The binder covered a largely helical patch on a LexA family protein from Lysinibacillus, where an arginine and a glutamate sit beside an exposed isoleucine and a nearby loop presents a tyrosine. Every statement about binding here comes from a computed assessment of a modelled structure, and nothing was measured.

Target: MNTTVKGLGDRKKQIIQFIHDFKQQHTYAPTVREIAIGVHLASTSTVQSHINGLVEKGYIELDKSKTRTIRLTEKALLMTT

Starting design, a 91-residue minibinder: SPELEKAINSVIMKIMDVLWLLRKFGRDNPEFMKRINSYEKIFIKLMERIDKADKSDIPEMEFILNSFIKLYEALLEFLKEVLKAAAEAAQ

In silico complex, binder last:
């Protein structure tokens, strides 16, 4: 939605918020495709690139050998509403 | 094909919206929740299939699209039932 605010990029903030909201409603984590759909990005590879950056920066943890293992760290939770 | 993948993602978005509504209005009815969970398992399995699919395999992509459409149609019918029950309970 709003992509003009700086800091952690707006797309990365949108992804964090989507993951948080999704996990409030489900007993399982979203896939990359579900995230892409939810944040209005046509490319799952673009979302994967954002997720990789979020993992590197300590906002997201995941087990790449399994599906649906994305979770927010405490650092990310401080950014959610 | 890019067009098939876009169509699949569009139906996935609609299914995600319907499942959200189903959970919102069905959460206090254990029988509805059992059915919601059953549909969600089917949805999760189809999500795994599209994520593993060879996008150049047109018959497979078409099968996946049709499977998502059938799931969406079934979810819409179920949503009508859930909303009717929720409206009656609110009276």
């Amino acid at each position: 939605m709003n992509t003009t605010v700086k800091g952690l990029g707006d797309r990365k903030k949108q992804i964090i918020q989507f993951i948080h909201d999704f996990k409030q409603q489900h007993t399982y984590a979203p896939t990359v495709r579900e995230i892409a759909i939810g944040v209005h990005l046509a490319s799952t590879s673009t979302v994967q690139s954002h997720i990789n950056g979020l993992v590197e920066k300590g906002y997201i943890e995941l087990d790449k050998s399994k599906t649906r293992t994305i979770r927010l760290t405490e650092k990310a939770l401080l950014m959610t509403t | 094909s890019p067009e098939l993948e876009k169509a699949i993602n569009s139906v996935i978005m609609k299914i995600m919206d319907v499942l959200w509504l189903l959970r919102k209005f069905g959460r206090d009815n254990p029988e509805f929740m059992k059915r919601i969970n059953s549909y969600e398992k089917i949805f999760i399995k189809l999500m795994e299939r599209i994520d593993k699919a060879d996008k150049s395999d047109i018959p497979e992509m078409e099968f996946i699209l049709n499977s998502f459409i059938k799931l969406y149609e079934a979810l819409l019918e179920f949503l009508k039932e859930v909303l009717k029950a929720a409206a009656e309970a609110a009276q």

From the binder's first helix, N9, I12, M13 and M16 gathered around target I37, with M16 also touching target E34 and W20 resting on target Q25. From the second helix, E40 and I44 met target Y28, while M47 lay across target R33 and E34. R33 also formed salt bridges with binder E5 and D51, a hydrogen bond with N9 and a packing contact with I50. All changes below are in the binder.

## Trial 1: E40D

E40D was predicted to leave affinity essentially unchanged. Aspartate is one methylene shorter than glutamate, but from this spot on helix 2 it still lay against target Y28 and hydrogen-bonded to it. The starting design was kept.

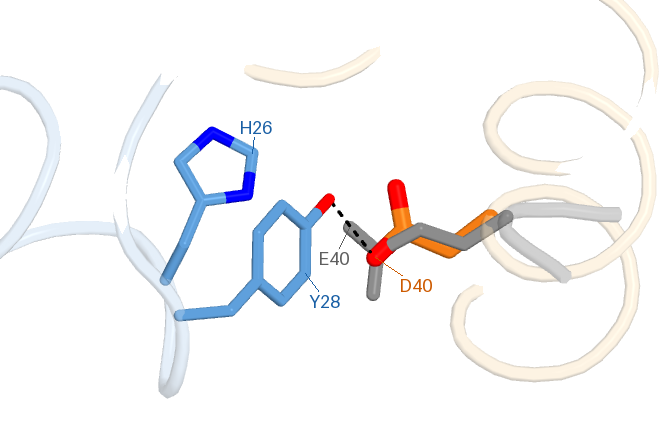
E40D near target H26 and Y28, with the old side chain in gray, the new one in orange and target residues in blue. Each close-up shows one of several predicted models, with close polar atoms joined by dashes; the text goes by what most predictions agree on, which may be fewer bonds.

## Trial 2: I12L and M47L

Together, I12L and M47L were expected to reduce affinity sharply. I12 had rested on target I37, and M47 on target R33 and E34, but the variant could not be placed reliably. Both positions stayed hydrophobic, so shape probably mattered at one or both.

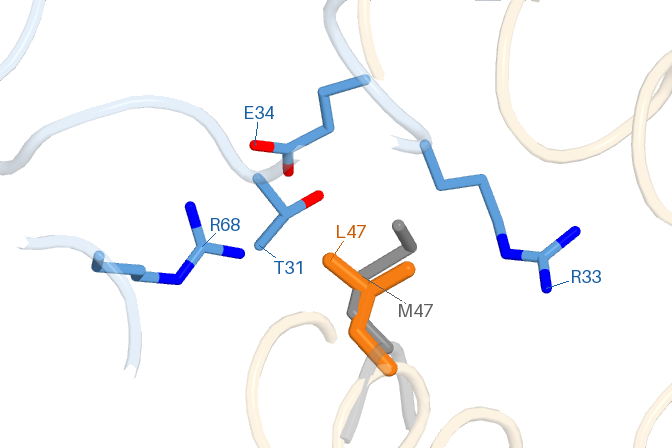
M47L near target T31, R33, E34 and R68, with the variant superimposed on the earlier design's pose.

## Trial 3: I50L

I50L was predicted to destabilize the complex severely. The helix 2 isoleucine had leaned against target R33, and with leucine no dependable binding mode emerged. Moving the branch outward by one carbon may have spoiled the fit against the arginine.

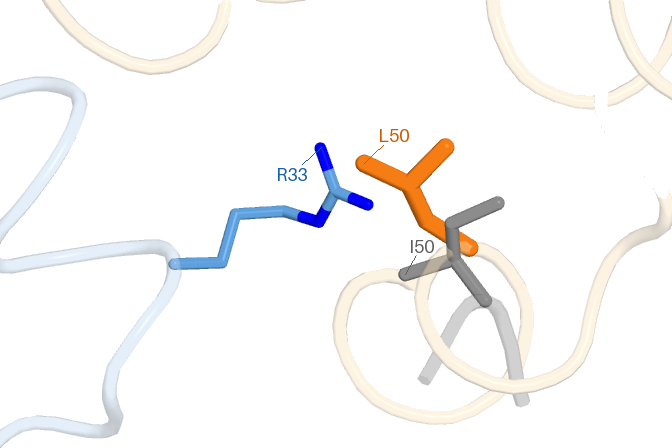
I50L beside target R33.

## Trial 4: R23T and M47N

With R23T and M47N, the binder was predicted to bind far more weakly. R23, on helix 1, had only grazed target Q25 and H26, whereas M47 lay on target R33 and E34. Trading methionine for a short polar amide seems the likelier cause, though the changes were not separated and the variant's placement was uncertain.

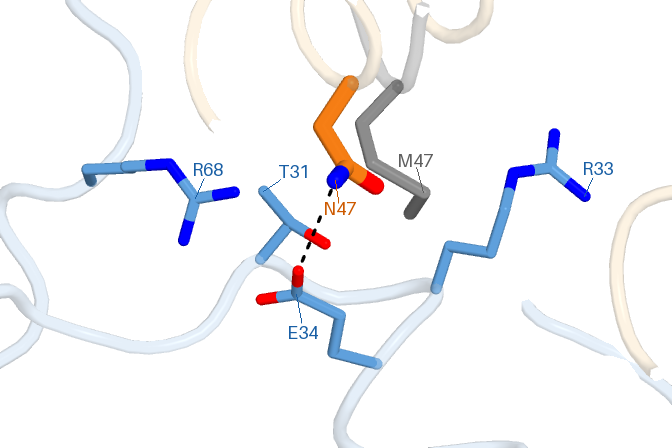
M47N among target T31, R33, E34 and R68.

## Trial 5: E40F

A large reduction in affinity was expected from E40F. Phenylalanine might in principle stack on target Y28, but it cannot make the hydrogen bond that glutamate and aspartate both offered, and no convincing complex formed in the model. Either lost polarity or added bulk could be responsible.

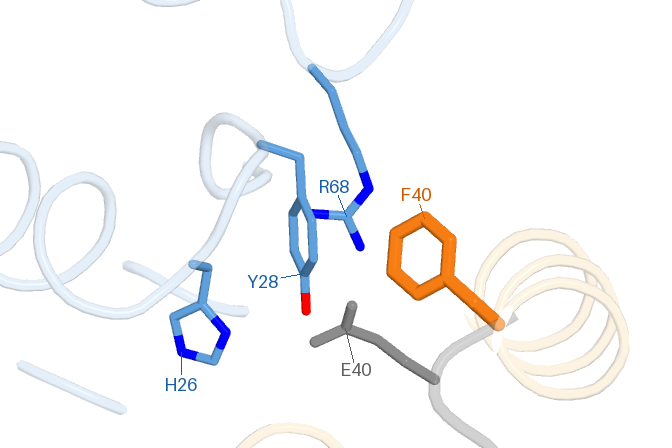
E40F with target H26, Y28 and R68.

## Trial 6: M13K

M13K was predicted to stabilize the complex, and this variant became the best design so far. Like methionine, the lysine on helix 1 lay against target I37, as its long aliphatic stem allows. The contacts do not explain the gain, although a charged tip may suit a partly exposed site. K13 was carried forward.

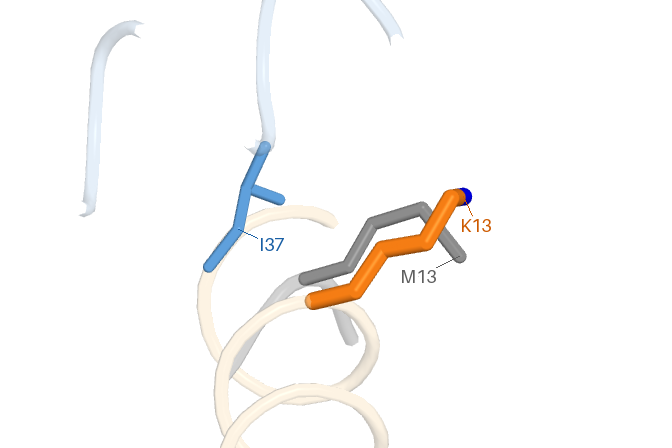
M13K beside target I37.

## Trial 7: N9S

Adding N9S was expected to reduce affinity. Asparagine on helix 1 had hydrogen-bonded to target R33, while the shorter serine merely brushed target I37. The salt bridge from binder E5 to R33 disappeared too, suggesting that N9 helped hold the arginine where its other partners could reach it.

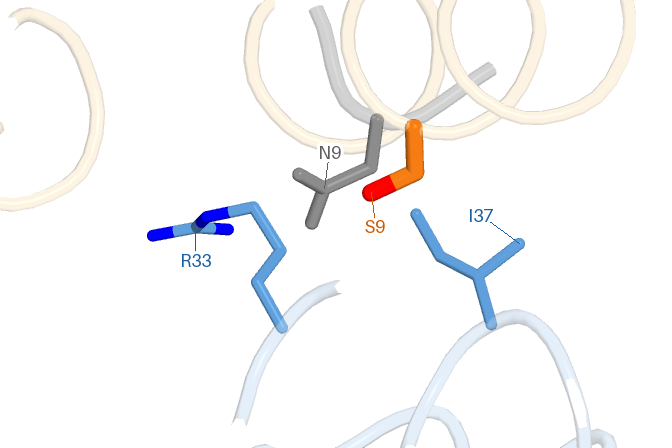
N9S near target R33 and I37.

## Trial 8: I12W

The I12W variant was predicted to bind much more weakly than the best design so far. Isoleucine had made a compact hydrophobic contact with target I37, and with tryptophan the binder found no settled position. The indole may have been too large for the space.

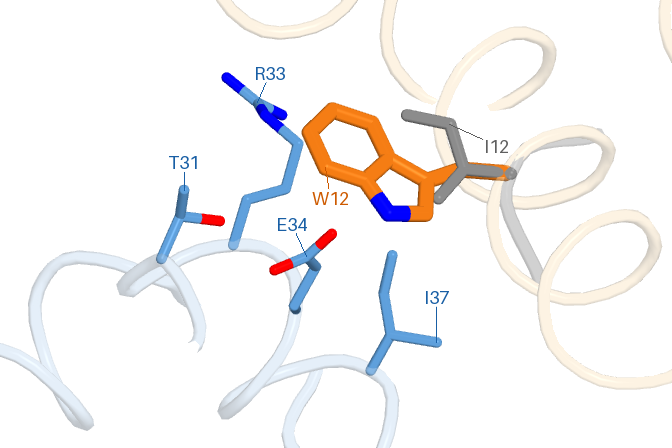
I12W near target T31, R33, E34 and I37, with the variant overlaid on the earlier design's pose.

## Trial 9: I44V and M47E

Combining I44V with M47E was predicted to destabilize the complex greatly. On helix 2, valine lost the isoleucine's contact with target Y28 and only skimmed target R68. E47 gained a salt bridge to R68, but gave up methionine's contact with target R33 and brought its negative charge against target E34. Repulsion and lost packing plausibly outweighed the new ion pair.

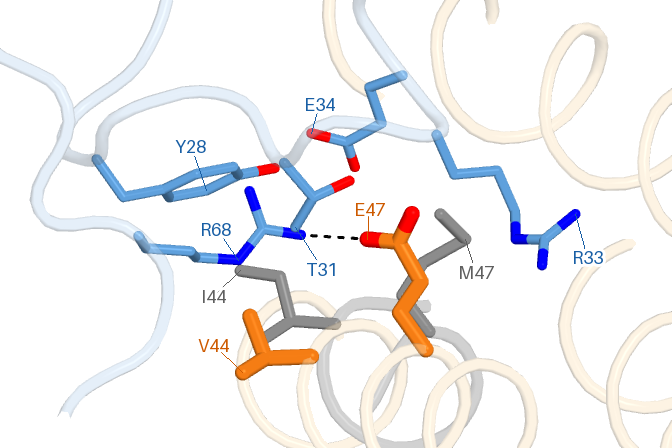
M47E and I44V with target Y28, T31, R33, E34 and R68.

## Trial 10: I50L and D51E

Weaker binding was predicted for I50L with D51E. L50 still touched target R33 and E51 kept the salt bridge to it, so the contacts offer no clear reason. The setback was milder than with I50L alone, but K13 was now present as well, so the difference cannot be assigned to D51E.

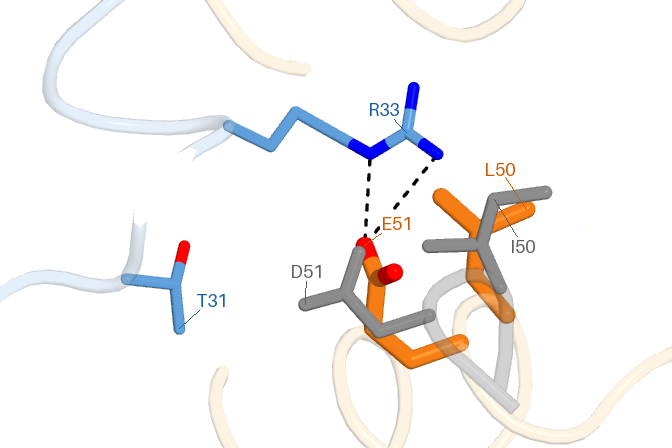
D51E and I50L near target T31 and R33.

## Trial 11: I44W

I44W was expected to lower affinity steeply. Isoleucine had sat against target Y28, and the tryptophan variant gave no trustworthy arrangement of the two proteins. A broad, rigid ring probably could not be accommodated between helix 2 and that target loop.

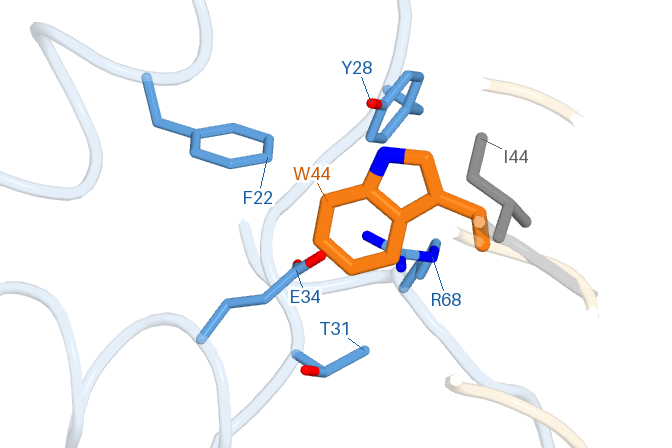
I44W among target F22, Y28, T31, E34 and R68, with the variant superimposed on the earlier design's pose.

## Trial 12: N9L and E48L

N9L and E48L together were predicted to leave the complex far less stable. No reliable placement was found. E48, on helix 2, had made no lasting contact with the target, so suspicion falls on position 9, where leucine cannot replace the hydrogen bond to target R33. That fits the serine result, although E48L may have contributed.

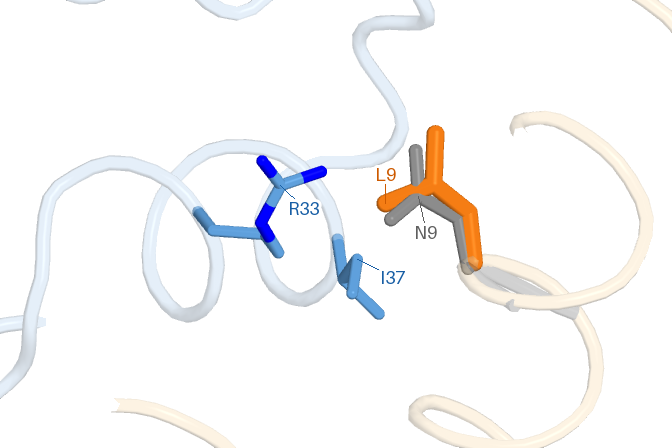
N9L near target R33 and I37, with the variant overlaid on the earlier design's pose.

## Trial 13: I44P and M47L

For I44P with M47L, the prediction was much weaker binding. The original side chains had covered target Y28, R33 and E34, and the variant had no well-defined bound position. Proline lacks a backbone amide hydrogen and may have distorted helix 2, but its effect cannot be separated from that of M47L.

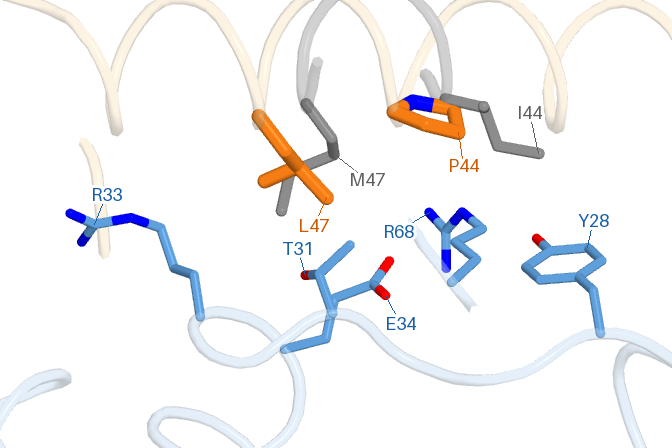
M47L and I44P with target Y28, T31, R33, E34 and R68.

## Trial 14: N9E and M16H

The pair N9E and M16H was expected to reduce affinity drastically. N9 had hydrogen-bonded to target R33, and M16 had lain against target E34. Although glutamate looks a natural partner for arginine, no credible complex emerged. It may have crowded the binder's other acids around R33, or histidine may have fitted poorly where flexible methionine had been.

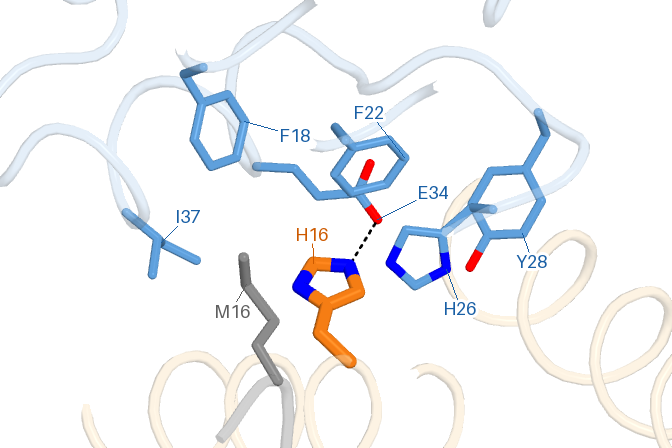
M16H among target F18, F22, H26, Y28, E34 and I37.

## Trial 15: I12M and R23T

Strong destabilization was predicted when I12M was paired with R23T. The model left the binder's position unresolved. R23 had made only glancing contact with target Q25, so the loss of isoleucine's branched shape against target I37 is the easier explanation. However, R23T appeared in an earlier large loss too and was never tried alone.

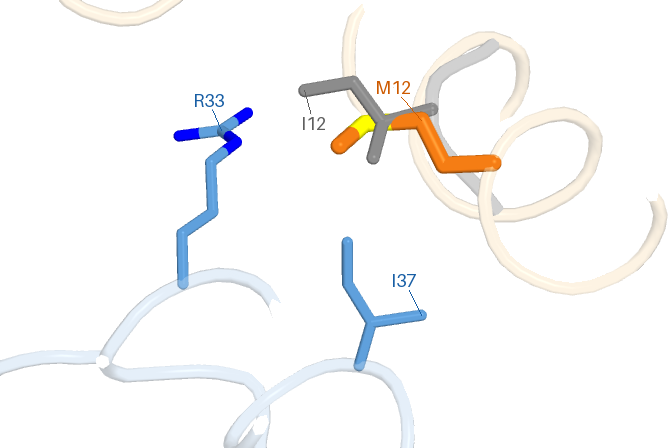
I12M beside target R33 and I37.

## Trial 16: F43Y and L76A

F43Y with L76A was expected to enhance affinity, making this the best design so far. On helix 2, phenylalanine had scarcely reached target E34, whereas tyrosine lay against it and formed a hydrogen bond, a good use of a hydroxyl facing a carboxylate. Position 76, on helix 3, had no persistent target contact before or after. The tyrosine is a plausible source of the gain, but neither change was tested alone, and both were carried forward.

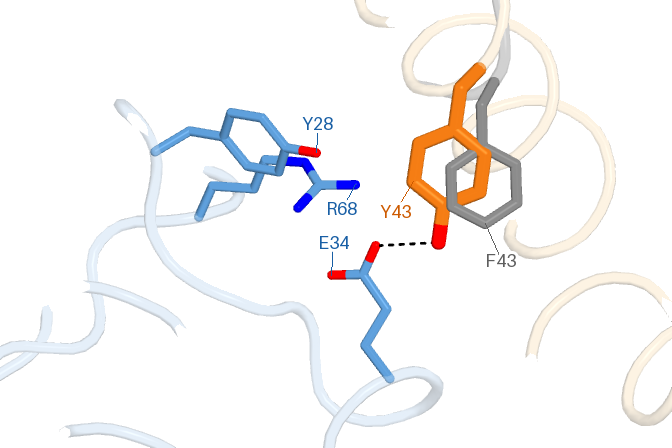
F43Y with target Y28, E34 and R68.

## Trial 17: D51L

On that new background, D51L was predicted to weaken binding greatly. The salt bridge to target R33 was lost and the binder sat differently, with leucine against target R33, A36, I37, A42 and S43. This new packing apparently did not make up for a charge pair that had helped orient the binder.

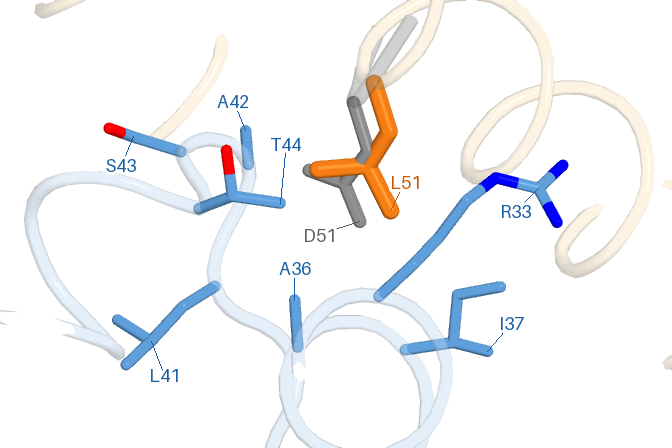
D51L near target R33, A36, I37, A42 and S43, with the old binder superimposed on the new pose.

## Trial 18: I12Y

Affinity was expected to fall sharply with I12Y. Once tyrosine replaced the isoleucine that had rested on target I37, the binder could not be positioned with any certainty. As with tryptophan, an aromatic ring seems to have been a poor match for this site.

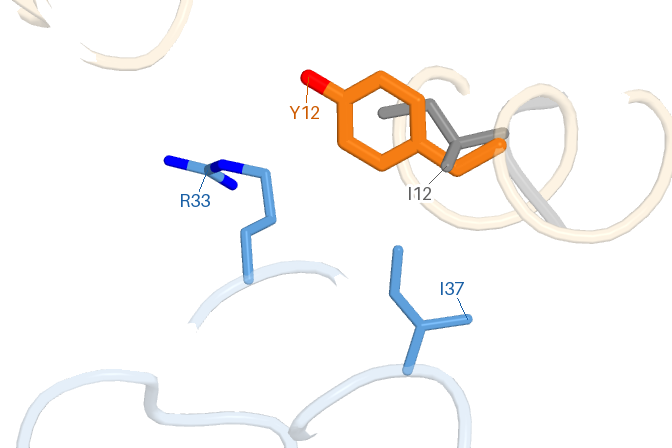
I12Y near target R33 and I37.

## Trial 19: I12T and I50F

I12T with I50F was predicted to destabilize the complex severely. Threonine, branched like isoleucine but smaller and polar, hardly reached target I37. F50 kept contact with target R33, yet that arginine lost its salt bridge to binder E5 and its hydrogen bond to N9. Either change could have disturbed how helix 1 met the target.

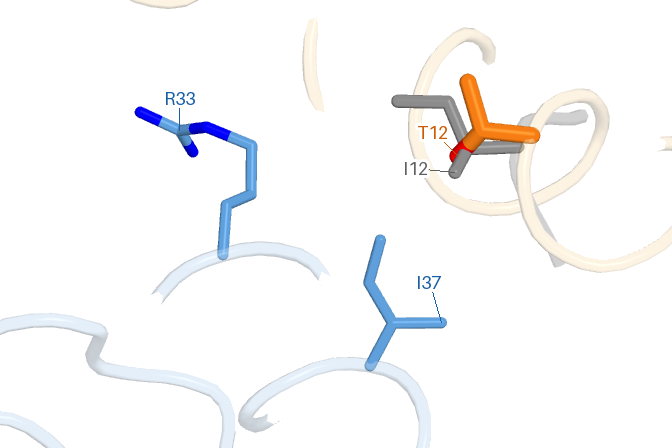
I12T beside target R33 and I37.

## The best design overall

The best design came from trial 16 and carried M13K, F43Y and L76A. It was predicted to bind far more tightly than the start.

Its sequence: SPELEKAINSVIKKIMDVLWLLRKFGRDNPEFMKRINSYEKIYIKLMERIDKADKSDIPEMEFILNSFIKLYEALAEFLKEVLKAAAEAAQ

Its modelled interface was well defined and retained most of the starting contacts. Besides the bond from binder Y43 to target E34, M16 now met target F18 in place of I37, W20 hydrogen-bonded to target Q25, and E40 touched target Y28 without its earlier hydrogen bond. Binder K55, in a loop, lay near target R33, a possible source of repulsion that went untested.

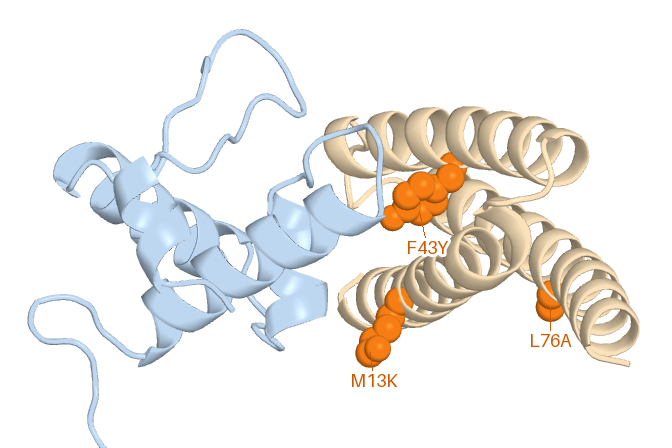
The final complex, with the target in pale blue, the binder in pale orange and the side chains that differ from the start as orange spheres.

## What this target wants

The predictions favor a binder that surrounds target R33 with acids at positions 5 and 51, a hydrogen-bonding asparagine at 9 and an isoleucine at 50. Against target I37, they favor isoleucine at 12, and lysine over methionine at 13. Around target E34, the preferred design had flexible, uncharged methionines at 16 and 47 and a hydrogen-bonding tyrosine at 43, the last tested only alongside alanine at 76. Target Y28 was best served by isoleucine at 44 and either acid at 40.

The predictions argue against aromatic rings at binder positions 12, 40 and 44, and against removing the polar partners of target R33. On the less direct evidence of paired changes, they also disfavor an acid at 47 beside target E34 and a proline within helix 2. Shape appears to count as much as hydrophobicity on this surface, since even leucine in place of isoleucine at 50 carried a large predicted cost.